Client: The target is a DUF3223 domain-containing protein from Betaproteobacteria: MGRAISITLGAHLFKIKYDLIRFIREVVDRYQVGDYLNAEDTRFCMTLFESHSNYPDKLAPGVARIQLLIQEKGSRGFQIHKLDGTSGNISWTDCVNNRE

The starting nanobody, numbered sequentially along its chain, is: QVQLQESGGGLVQAGGSLRLSCAAAGRTASRLDMGWFRQAPGKEREFVGTMDPTGRRSYYADSVKGRFIISRDNAKNTVYLQMNSLKPEDTAVYYCAAFPLNEVLTEENMYWGQGTQVTVSS

In silico complex, binder last:
């Protein structure tokens, strides 16, 4: 587990890092590869992504949709689709680990 | 609520320059990303470029990189688009937009101006 650290993301409060990780995995597990996230999960992920080590550049010039895809090593993760028509992967593990 | 007003459009010959302005009004305007989209007849609205709230980070579509420069004057809540080396394919209605980077962007949470026509003749 980790040290006890209160983490607030939108309306969600997590008392330890493990609870946040479990919640994120539950979000991922709701979707099949290729699915776009629903509105509620999208709002949560956007709050989480503010913690990414390359924020705000990672999200620029703006995120239109979030999709569940297979990452390079075969794990399931998020792809963000941007206003300029480009897309890219975003590591939720980075977002979690970039918190202290 | 944010309100946007574009100005500076017009007719210009290919190779020429034009500067667009977009004044923003509203309590949260200084905290928003702002930028430009354009729509040519019969085409979907396309991204041109954006500038972050600090005025330091800009992002451009590949088709305009090196020719268009976005700047921002936060004292006036105004974003500018300096368009250089204009081509006939730059002809479009140019729309100013404002939006929060930390939200997923839909037509409902983006603010739009009414647009200003830019026509580039050959």
């Amino acid at each position: 587990m980790g040290r006890a650290i209160s983490i607030t993301l939108g309306a969600h409060l997590f008392k330890i890092k493990y609870d946040l990780i479990r919640f994120i995995r539950e979000v991922v597990d709701r979707y099949q590869v290729g699915d776009y996230l629903n509105a509620e999960d999208t709002r949560f992920c956007m709050t989480l992504f503010e913690s990414h080590s390359n924020y705000p550049d990672k999200l620029a010039p703006g995120v239109a949709r979030i999709q569940l895809l297979i990452q390079e090593k075969g794990s399931r993760g998020f792809q963000i689709h941007k206003l300029d028509g480009t897309s890219g992967n975003i590591s939720w593990t980075d977002c979690v680990n970039n918190r202290e | 609520q944010v309100q946007l007003q574009e100005s500076g459009g017009g007719l210009v010959q290919a190779g020429g320059s034009l500067r667009l302005s977009c004044a923003a009004a509203g309590r949260t305007a200084s905290r928003l990303d702002m930028g430009w989209f354009r729509q040519a007849p019969g085409k979907e609205r396309e991204f041109v470029g954006t500038m972050d709230p600090t005025g330091r980070r800009s992002y451009y579509a590949d088709s305009v990189k090196g020719r268009f420069i976005i700047s921002r004057d936060n004292a006036k809540n105004t974003v500018y688009l300096q368009m250089n080396s204009l081509k006939p394919e730059d002809t479009a209605v140019y729309y100013c937009a404002a939006f929060p980077l930390n939200e997923v962007l839909t037509e409902e949470n983006m603010y739009w101006g009414q647009g200003t026509q830019v026509t580039v003749s050959s």

Consultant: Every structure and every change in binding here is a computed prediction, unconfirmed by measurement.

Client: What does p.Glu103Arg do to the binder? Glu103, in CDR3, only grazes target Met46 and Val63.

Consultant: Predicted binding is essentially unchanged, so the starting design remains the parent, the best so far on which each candidate is built. Arg103 grazes the same residues, and binder Val104 picks up target Met46. This position probably engages too little for its charge to matter.

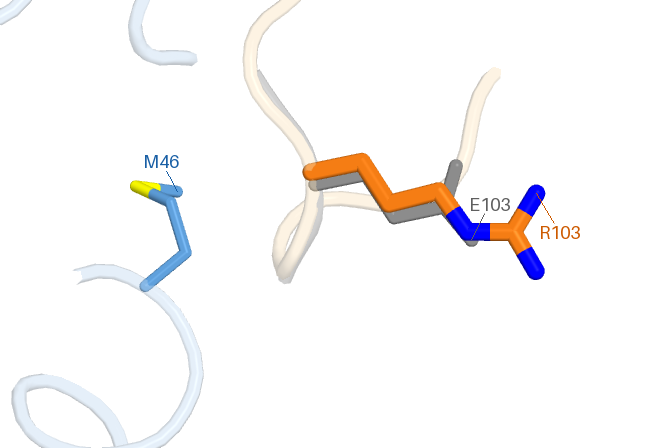
The site of p.Glu103Arg near target Met46, with the old side chain gray, the new one orange and target residues blue. In every panel, a dashed line is a polar contact in that particular model; the text goes by what most predictions agree on, which may be fewer bonds.

Client: How about p.Phe99Pro + p.Leu101Phe + p.Val104Ala, all in CDR3? Phe99 rests on target Leu83, Leu101 on target Pro56 and Leu59, and Val104 on target Thr42, Val63 and Ala64.

Consultant: This candidate is predicted to bind much more weakly and is dropped. No reliable bound arrangement emerges. Reshaping three hydrophobic contacts at once may spoil the loop's fit, but no single mutation can be blamed.

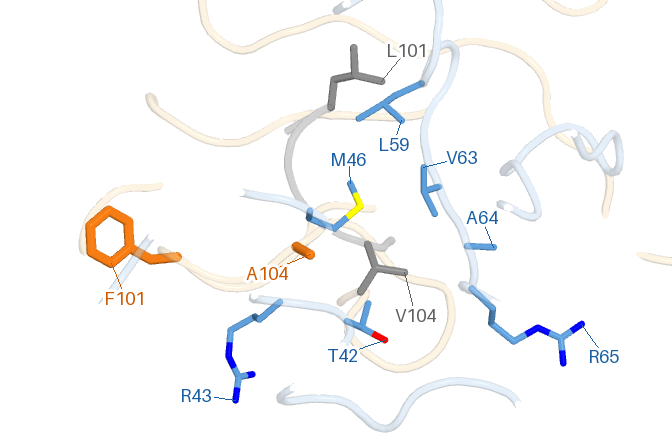
Mutations p.Val104Ala and p.Leu101Phe, with target residues including Thr42, Leu59 and Val63.

Client: And p.Tyr59Ser + p.Leu101Arg + p.Leu105Ser? Tyr59, in CDR2, hydrogen-bonds to target Asp57 and touches target Ala60. Leu101 covers target Pro56 and Leu59, while Leu105, in CDR3, meets target Gly62 and Leu83 and forms a backbone-to-backbone hydrogen bond with target Val63.

Consultant: Predicted binding is far weaker, and the parent stays. The binder's placement becomes uncertain. Trading a ring and two leucines for polar side chains plausibly suits this largely nonpolar surface poorly, though their effects cannot be separated.

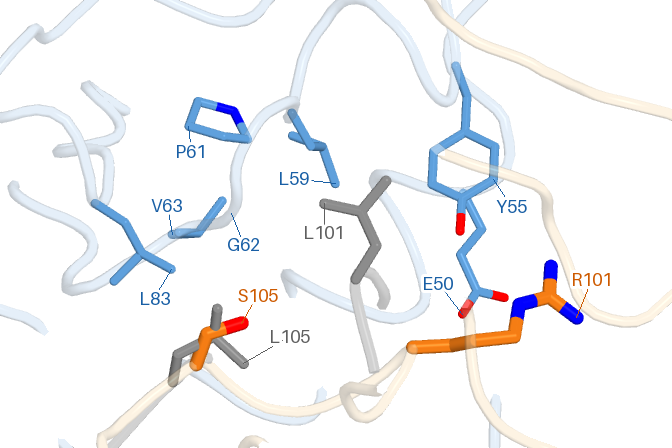
Mutations p.Leu105Ser and p.Leu101Arg, with target residues including Leu59, Val63 and Leu83.

Client: What if p.Leu101Ile alone alters the residue lying against target Pro56 and Leu59?

Consultant: Little changes in predicted binding, so the mutation is not kept. Ile101 retains target Leu59 and exchanges target Pro56 for Pro61. An equally large hydrophobic side chain seems to serve as well despite its different branching.

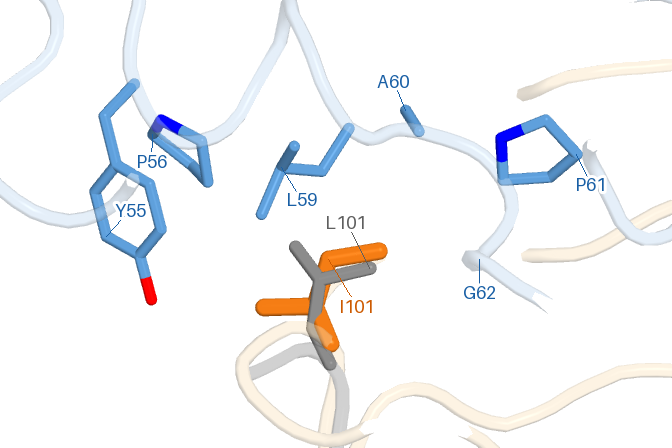
The site of p.Leu101Ile, with target Pro56, Leu59 and Pro61.

Client: Take p.Leu105Ile, where the leucine contacts target Gly62 and Leu83 and bonds through its backbone to target Val63.

Consultant: The candidate and the parent are about level in predicted binding, and the parent stands. Ile105 preserves all three interactions, although the binder's framework Phe47 loses target Leu83. The exact branching appears unimportant here too.

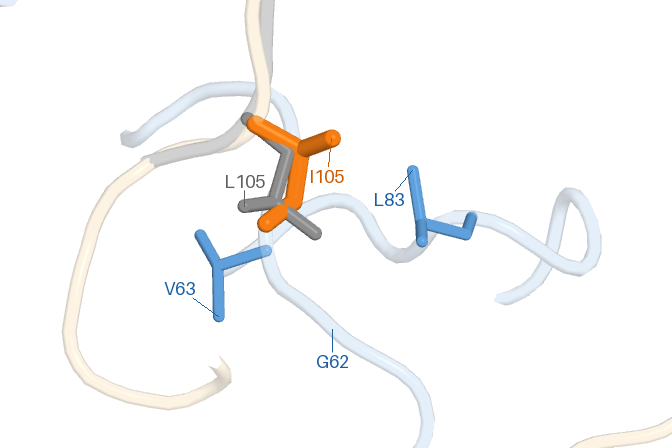
The site of p.Leu105Ile, with target Gly62, Val63 and Leu83.

Client: What happens with p.Arg57Trp? This CDR2 arginine leans on target Pro56 and forms a salt bridge with target Asp57.

Consultant: Binding is predicted to be much weaker, so the arginine stays. The candidate has no dependable docking position. Tryptophan cannot pair charges with the target's aspartate, which suggests that the salt bridge matters, although the ring's bulk could also interfere.

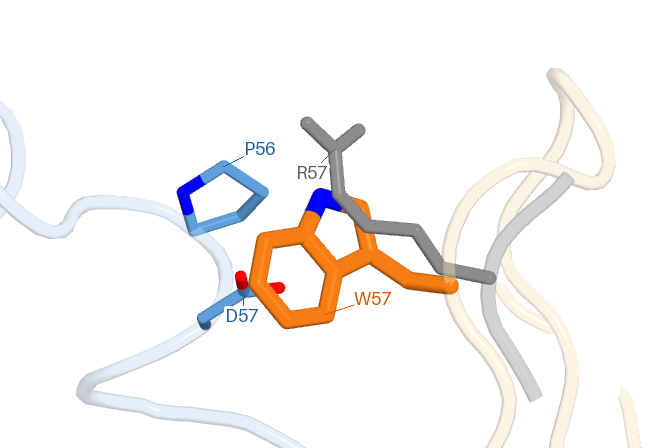
Mutation p.Arg57Trp, overlaid on the parent's pose, with target Pro56 and Asp57.

Client: Met110, in CDR3, just brushes target Leu83. How does p.Met110Thr fare?

Consultant: It gives weaker predicted binding and is set aside. The complex is not modelled with confidence. So faint a contact hardly explains that, though the shorter, more polar threonine might support the loop less well.

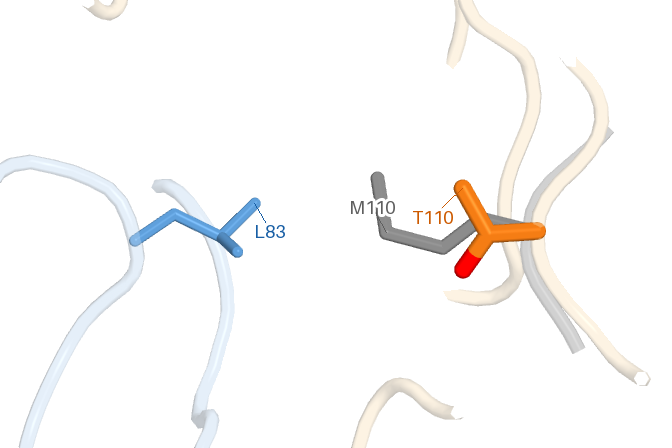
The site of p.Met110Thr, with target Leu83.

Client: Consider p.Phe99Tyr + p.Leu101Ile + p.Val104Pro. The old residues touch, respectively, the target's Leu83, its Pro56 and Leu59, and its Thr42, Val63 and Ala64.

Consultant: Predicted binding is stronger, and this becomes the parent. Tyr99 keeps target Leu83 and adds a hydrogen bond to the backbone of target Pro61. Ile101 sits on target Leu59 and Pro61, and Pro104 on target Thr42 and Met46. Binder Met110 settles against target Leu83, while binder Arg57 leaves target Pro56.

The new hydrogen bond may help, as may a loop stiffened by proline. Since p.Leu101Ile alone was neutral, the other two are likelier contributors, but neither is isolated.

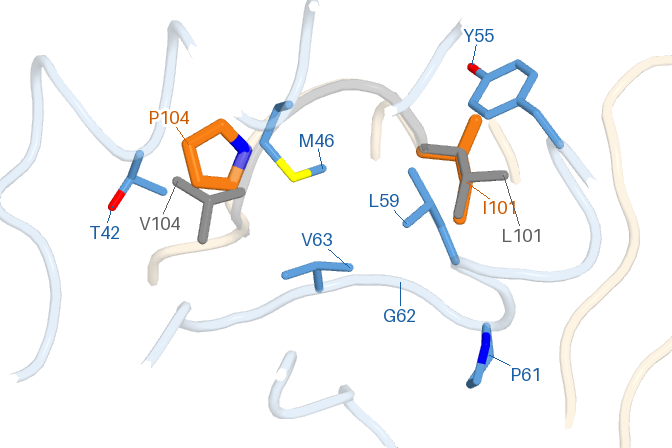
Mutations p.Leu101Ile and p.Val104Pro, with target residues including Thr42, Met46, Leu59 and Pro61.

Client: In this parent, Leu105 nestles against target Gly62, Val63 and Leu83, with its backbone bond intact. What about p.Leu105Tyr?

Consultant: Much weaker binding is predicted, so it is not adopted. Tyr105 keeps the backbone bond and target Leu83, but no longer packs against target Gly62 or Val63. Binder Phe37 and Met110 lose target Leu83, and binder Ile101 loses target Pro61. The ring is probably too large and displaces its neighbors.

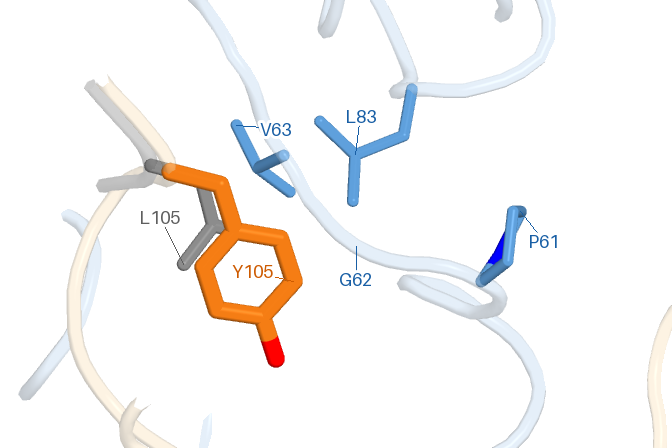
The site of p.Leu105Tyr, with target Gly62, Val63 and Leu83.

Client: And p.Tyr99Asn, at the residue that hydrogen-bonds to the target's Pro61 backbone and lies on its Leu83?

Consultant: The prediction is far weaker binding, and Tyr99 is retained. No convincing complex forms in the model. Asparagine can make hydrogen bonds, but it is probably too short to reach this partner, and it lacks a ring to cover the target's leucine.

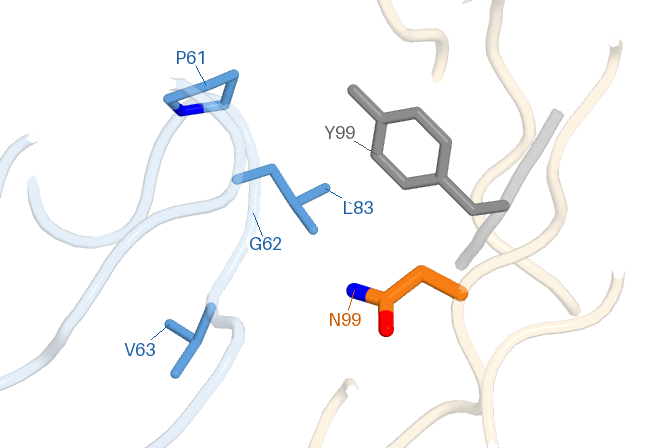
The site of p.Tyr99Asn, with target Pro61 and Leu83.

Client: What does p.Leu105Ala do, given the leucine's contacts with target Gly62, Val63 and Leu83?

Consultant: It makes predicted binding stronger and is carried forward. Ala105 still touches target Gly62 and Leu83 and keeps the backbone bond to target Val63. Binder Ile101 and Asn102 gain target Tyr55, and binder Tyr59 gains target Pro61. In exchange, binder Ile101 gives up target Pro61 and binder Met110 gives up target Leu83. Because the hydrogen bond needs no side chain, a small residue may preserve it while letting the loop seat better.

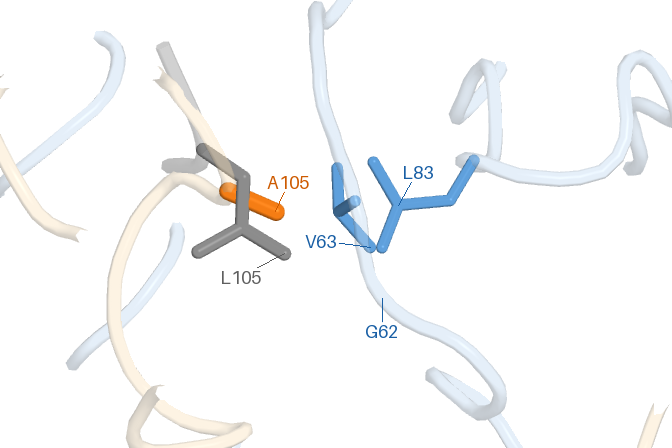
The site of p.Leu105Ala, with target Gly62, Val63 and Leu83.

Client: Asn102, in CDR3, hydrogen-bonds to target Glu50 and touches both it and target Tyr55. What comes of p.Asn102Leu?

Consultant: Predicted binding becomes much weaker, so the parent is kept. Leu102 touches both residues but cannot make the hydrogen bond. Binder Arg57 regains target Pro56, while binder Phe47, Tyr59 and Ile101 lose target Leu83, Pro61 and Tyr55, respectively. Covering a carboxylate with a nonpolar group is likely costly.

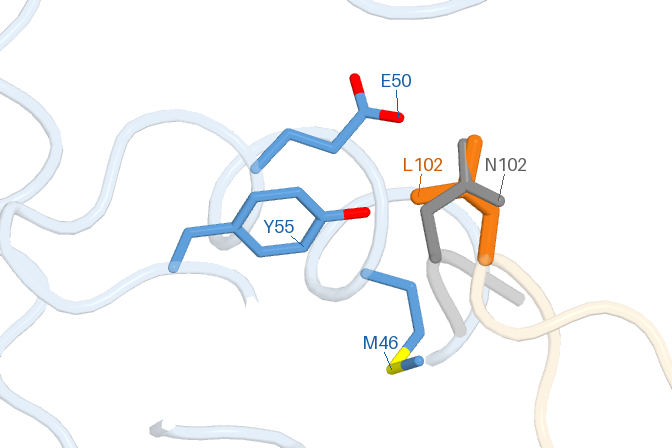
The site of p.Asn102Leu, with target Met46, Glu50 and Tyr55.

Client: How does p.Arg57Lys + p.Tyr99Leu + p.Ala105Tyr compare? Arg57 pairs with target Asp57, Tyr99 engages target Pro61 and Leu83, and Ala105 meets target Gly62, Val63 and Leu83.

Consultant: It is far weaker in predicted binding and goes no further. Its position on the target is unresolved. Lysine keeps the charge, but Leu99 lacks the hydroxyl, and tyrosine at binder position 105 has already fared badly alone. Those are plausible causes, and lysine itself cannot be judged.

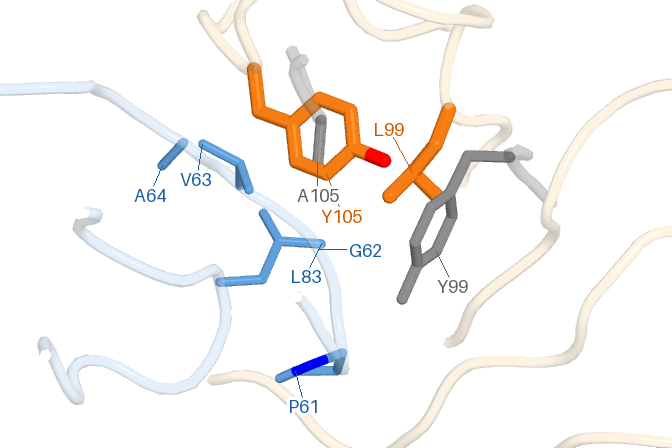
Mutations p.Ala105Tyr and p.Tyr99Leu, with target residues including Pro61, Val63 and Leu83.

Client: Ile101 now lies against target Tyr55 and Leu59. What about p.Ile101Pro?

Consultant: Weaker binding is predicted, and isoleucine stays. Pro101 holds no consistent contact with the target. Binder Asn102 loses its packing against target Glu50 and Tyr55, and binder Ala105 loses target Gly62, though binder Arg57 gains target Pro56. Proline probably reaches less far and bends this stretch of the loop unfavorably.

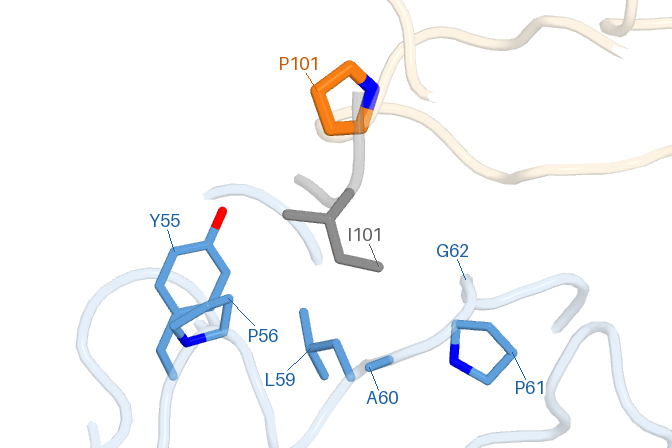
The site of p.Ile101Pro, with target residues including Tyr55 and Leu59.

Client: Then take p.Tyr59Gly + p.Tyr99Ser + p.Ile101Leu. Tyr59 rests on target Ala60 and Pro61, Tyr99 engages target Pro61 and Leu83, and Ile101 touches target Tyr55 and Leu59.

Consultant: This combination is predicted to bind much more weakly, leaving the parent in place. No trustworthy pose is found. Leucine served at binder position 101 in the starting design, so removing two rings around target Pro61 is the likelier cause.

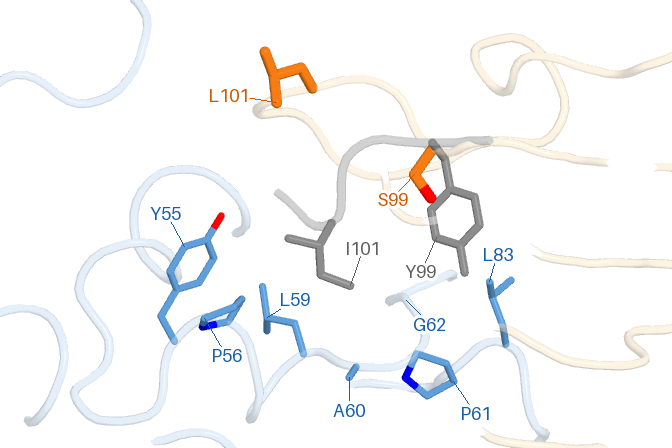
Mutations p.Ile101Leu and p.Tyr99Ser, overlaid on the parent's pose, with target residues including Leu59, Pro61 and Leu83.

Client: What about p.Asp33Glu, in CDR1? The aspartate makes only glancing contact with target Pro61.

Consultant: Predicted binding comes out stronger, making this the new parent. Glu33 still only skims target Pro61, while binder Met110 returns to target Leu83. The contacts do not really explain the gain, and the longer acidic side chain may act indirectly.

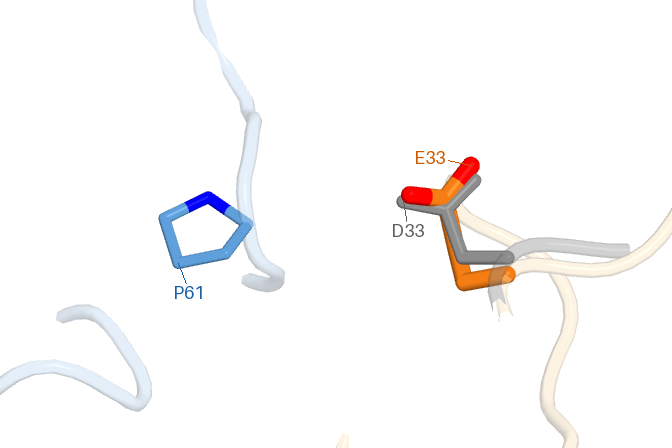
The site of p.Asp33Glu, with target Pro61.

Client: Does p.Tyr59Phe matter, with the tyrosine sitting on target Ala60 and Pro61?

Consultant: Predicted binding stays about the same, so the parent is unchanged. Phe59 keeps both contacts. The starting design's hydrogen bond from this position to target Asp57 is already absent in the parent, so the ring appears to do the work.

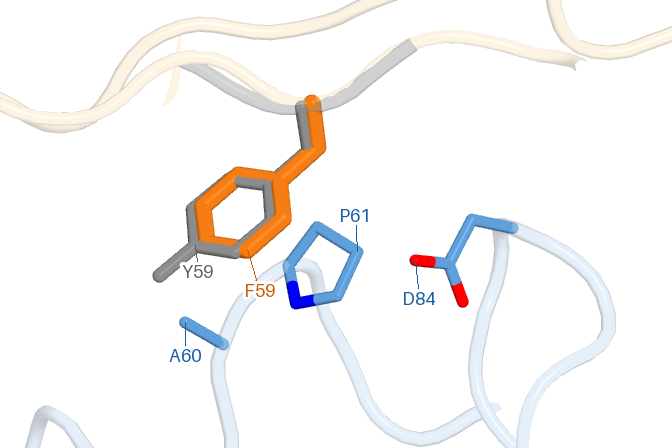
The site of p.Tyr59Phe, with target Ala60, Pro61 and Asp84.

Client: And p.Tyr99Phe + p.Ile101Val + p.Asn102Ser? Tyr99 bonds to target Pro61 and touches target Leu83, Ile101 now spans target Tyr55, Pro56 and Leu59, and Asn102 bonds to target Glu50 beside target Tyr55.

Consultant: The result is much weaker predicted binding, and none of the three is kept. Phe99 retains only target Leu83, Val101 scarcely reaches target Tyr55, and Ser102 merely grazes target Met46 and Glu50. Binder Tyr59 bonds to target Asp57 again, but binder Thr50, Ala105 and Met110 lose packing. The three small trims probably add up, removing two hydrogen bonds and some hydrophobic contact.

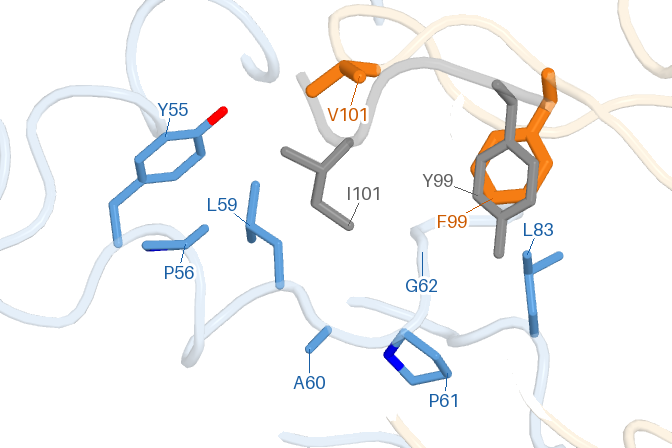
Mutations p.Ile101Val and p.Tyr99Phe, with target residues including Tyr55, Pro61 and Leu83.

Client: What of p.Glu33Met + p.Ile101Trp + p.Ala105Tyr? Glu33 skims target Pro61, Ile101 spans target Tyr55, Pro56 and Leu59, and Ala105 meets target Gly62, Val63 and Leu83.

Consultant: Binding is far weaker in the prediction, so the parent holds. Met33 still just brushes target Pro61. Trp101 hydrogen-bonds to target Tyr55 and extends its reach to target Ala60 and Pro61. Tyr105 keeps its backbone bond and target Leu83 but loses target Gly62. Binder Arg57 gains target Pro56 and binder Tyr59 bonds to target Asp57, yet binder Phe37, Tyr59 and Asn102 lose packing. Crowding by Tyr105 would fit the earlier candidates, but the tryptophan and methionine cannot be judged separately.

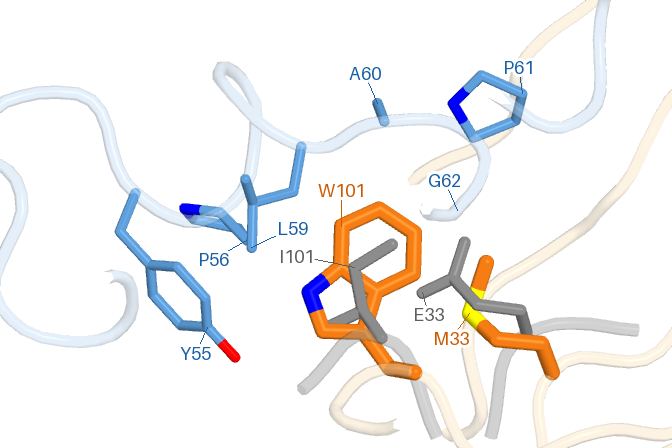
Mutations p.Ile101Trp and p.Glu33Met, with target residues including Tyr55, Leu59 and Pro61.

Client: Which design is best overall?

Consultant: The one carrying p.Asp33Glu + p.Phe99Tyr + p.Leu101Ile + p.Val104Pro + p.Leu105Ala. Its predicted binding is much stronger than the starting design's, and its interface is modelled with confidence.

Its sequence is: QVQLQESGGGLVQAGGSLRLSCAAAGRTASRLEMGWFRQAPGKEREFVGTMDPTGRRSYYADSVKGRFIISRDNAKNTVYLQMNSLKPEDTAVYYCAAYPINEPATEENMYWGQGTQVTVSS

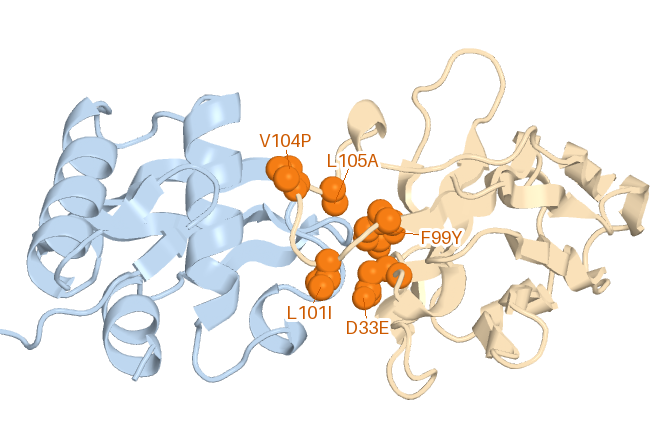
The whole final complex, with the target pale blue, the binder pale orange and side chains that differ from the start as orange spheres.

Client: So what does this target want from a binder?

Consultant: The predictions favor close nonpolar packing with a few well-placed polar partners. Target Leu83 is surrounded by binder Phe37, Phe47, Tyr99, Ala105 and Met110. Target Ala60 and Pro61 suit an aromatic ring at binder position 59, with or without a hydroxyl. The patch of target Tyr55, Pro56 and Leu59 suits isoleucine or leucine at binder position 101.

The favored polar links are binder Arg57 to target Asp57, binder Asn102 to target Glu50, binder Tyr99 to the target's Pro61 backbone, and the backbone bond from binder position 105 to target Val63, where alanine does best among the residues tried. Binder Pro104 fits against target Thr42 and Met46, though its own contribution is not isolated. Glutamate is preferred to aspartate at binder position 33 for unclear reasons, and binder position 103 tolerates either charge.

On the binder, the predictions argue against a bulky ring at 105, a short polar residue at 99, proline at 101, threonine at 110, and nonpolar replacements for Arg57 or Asn102.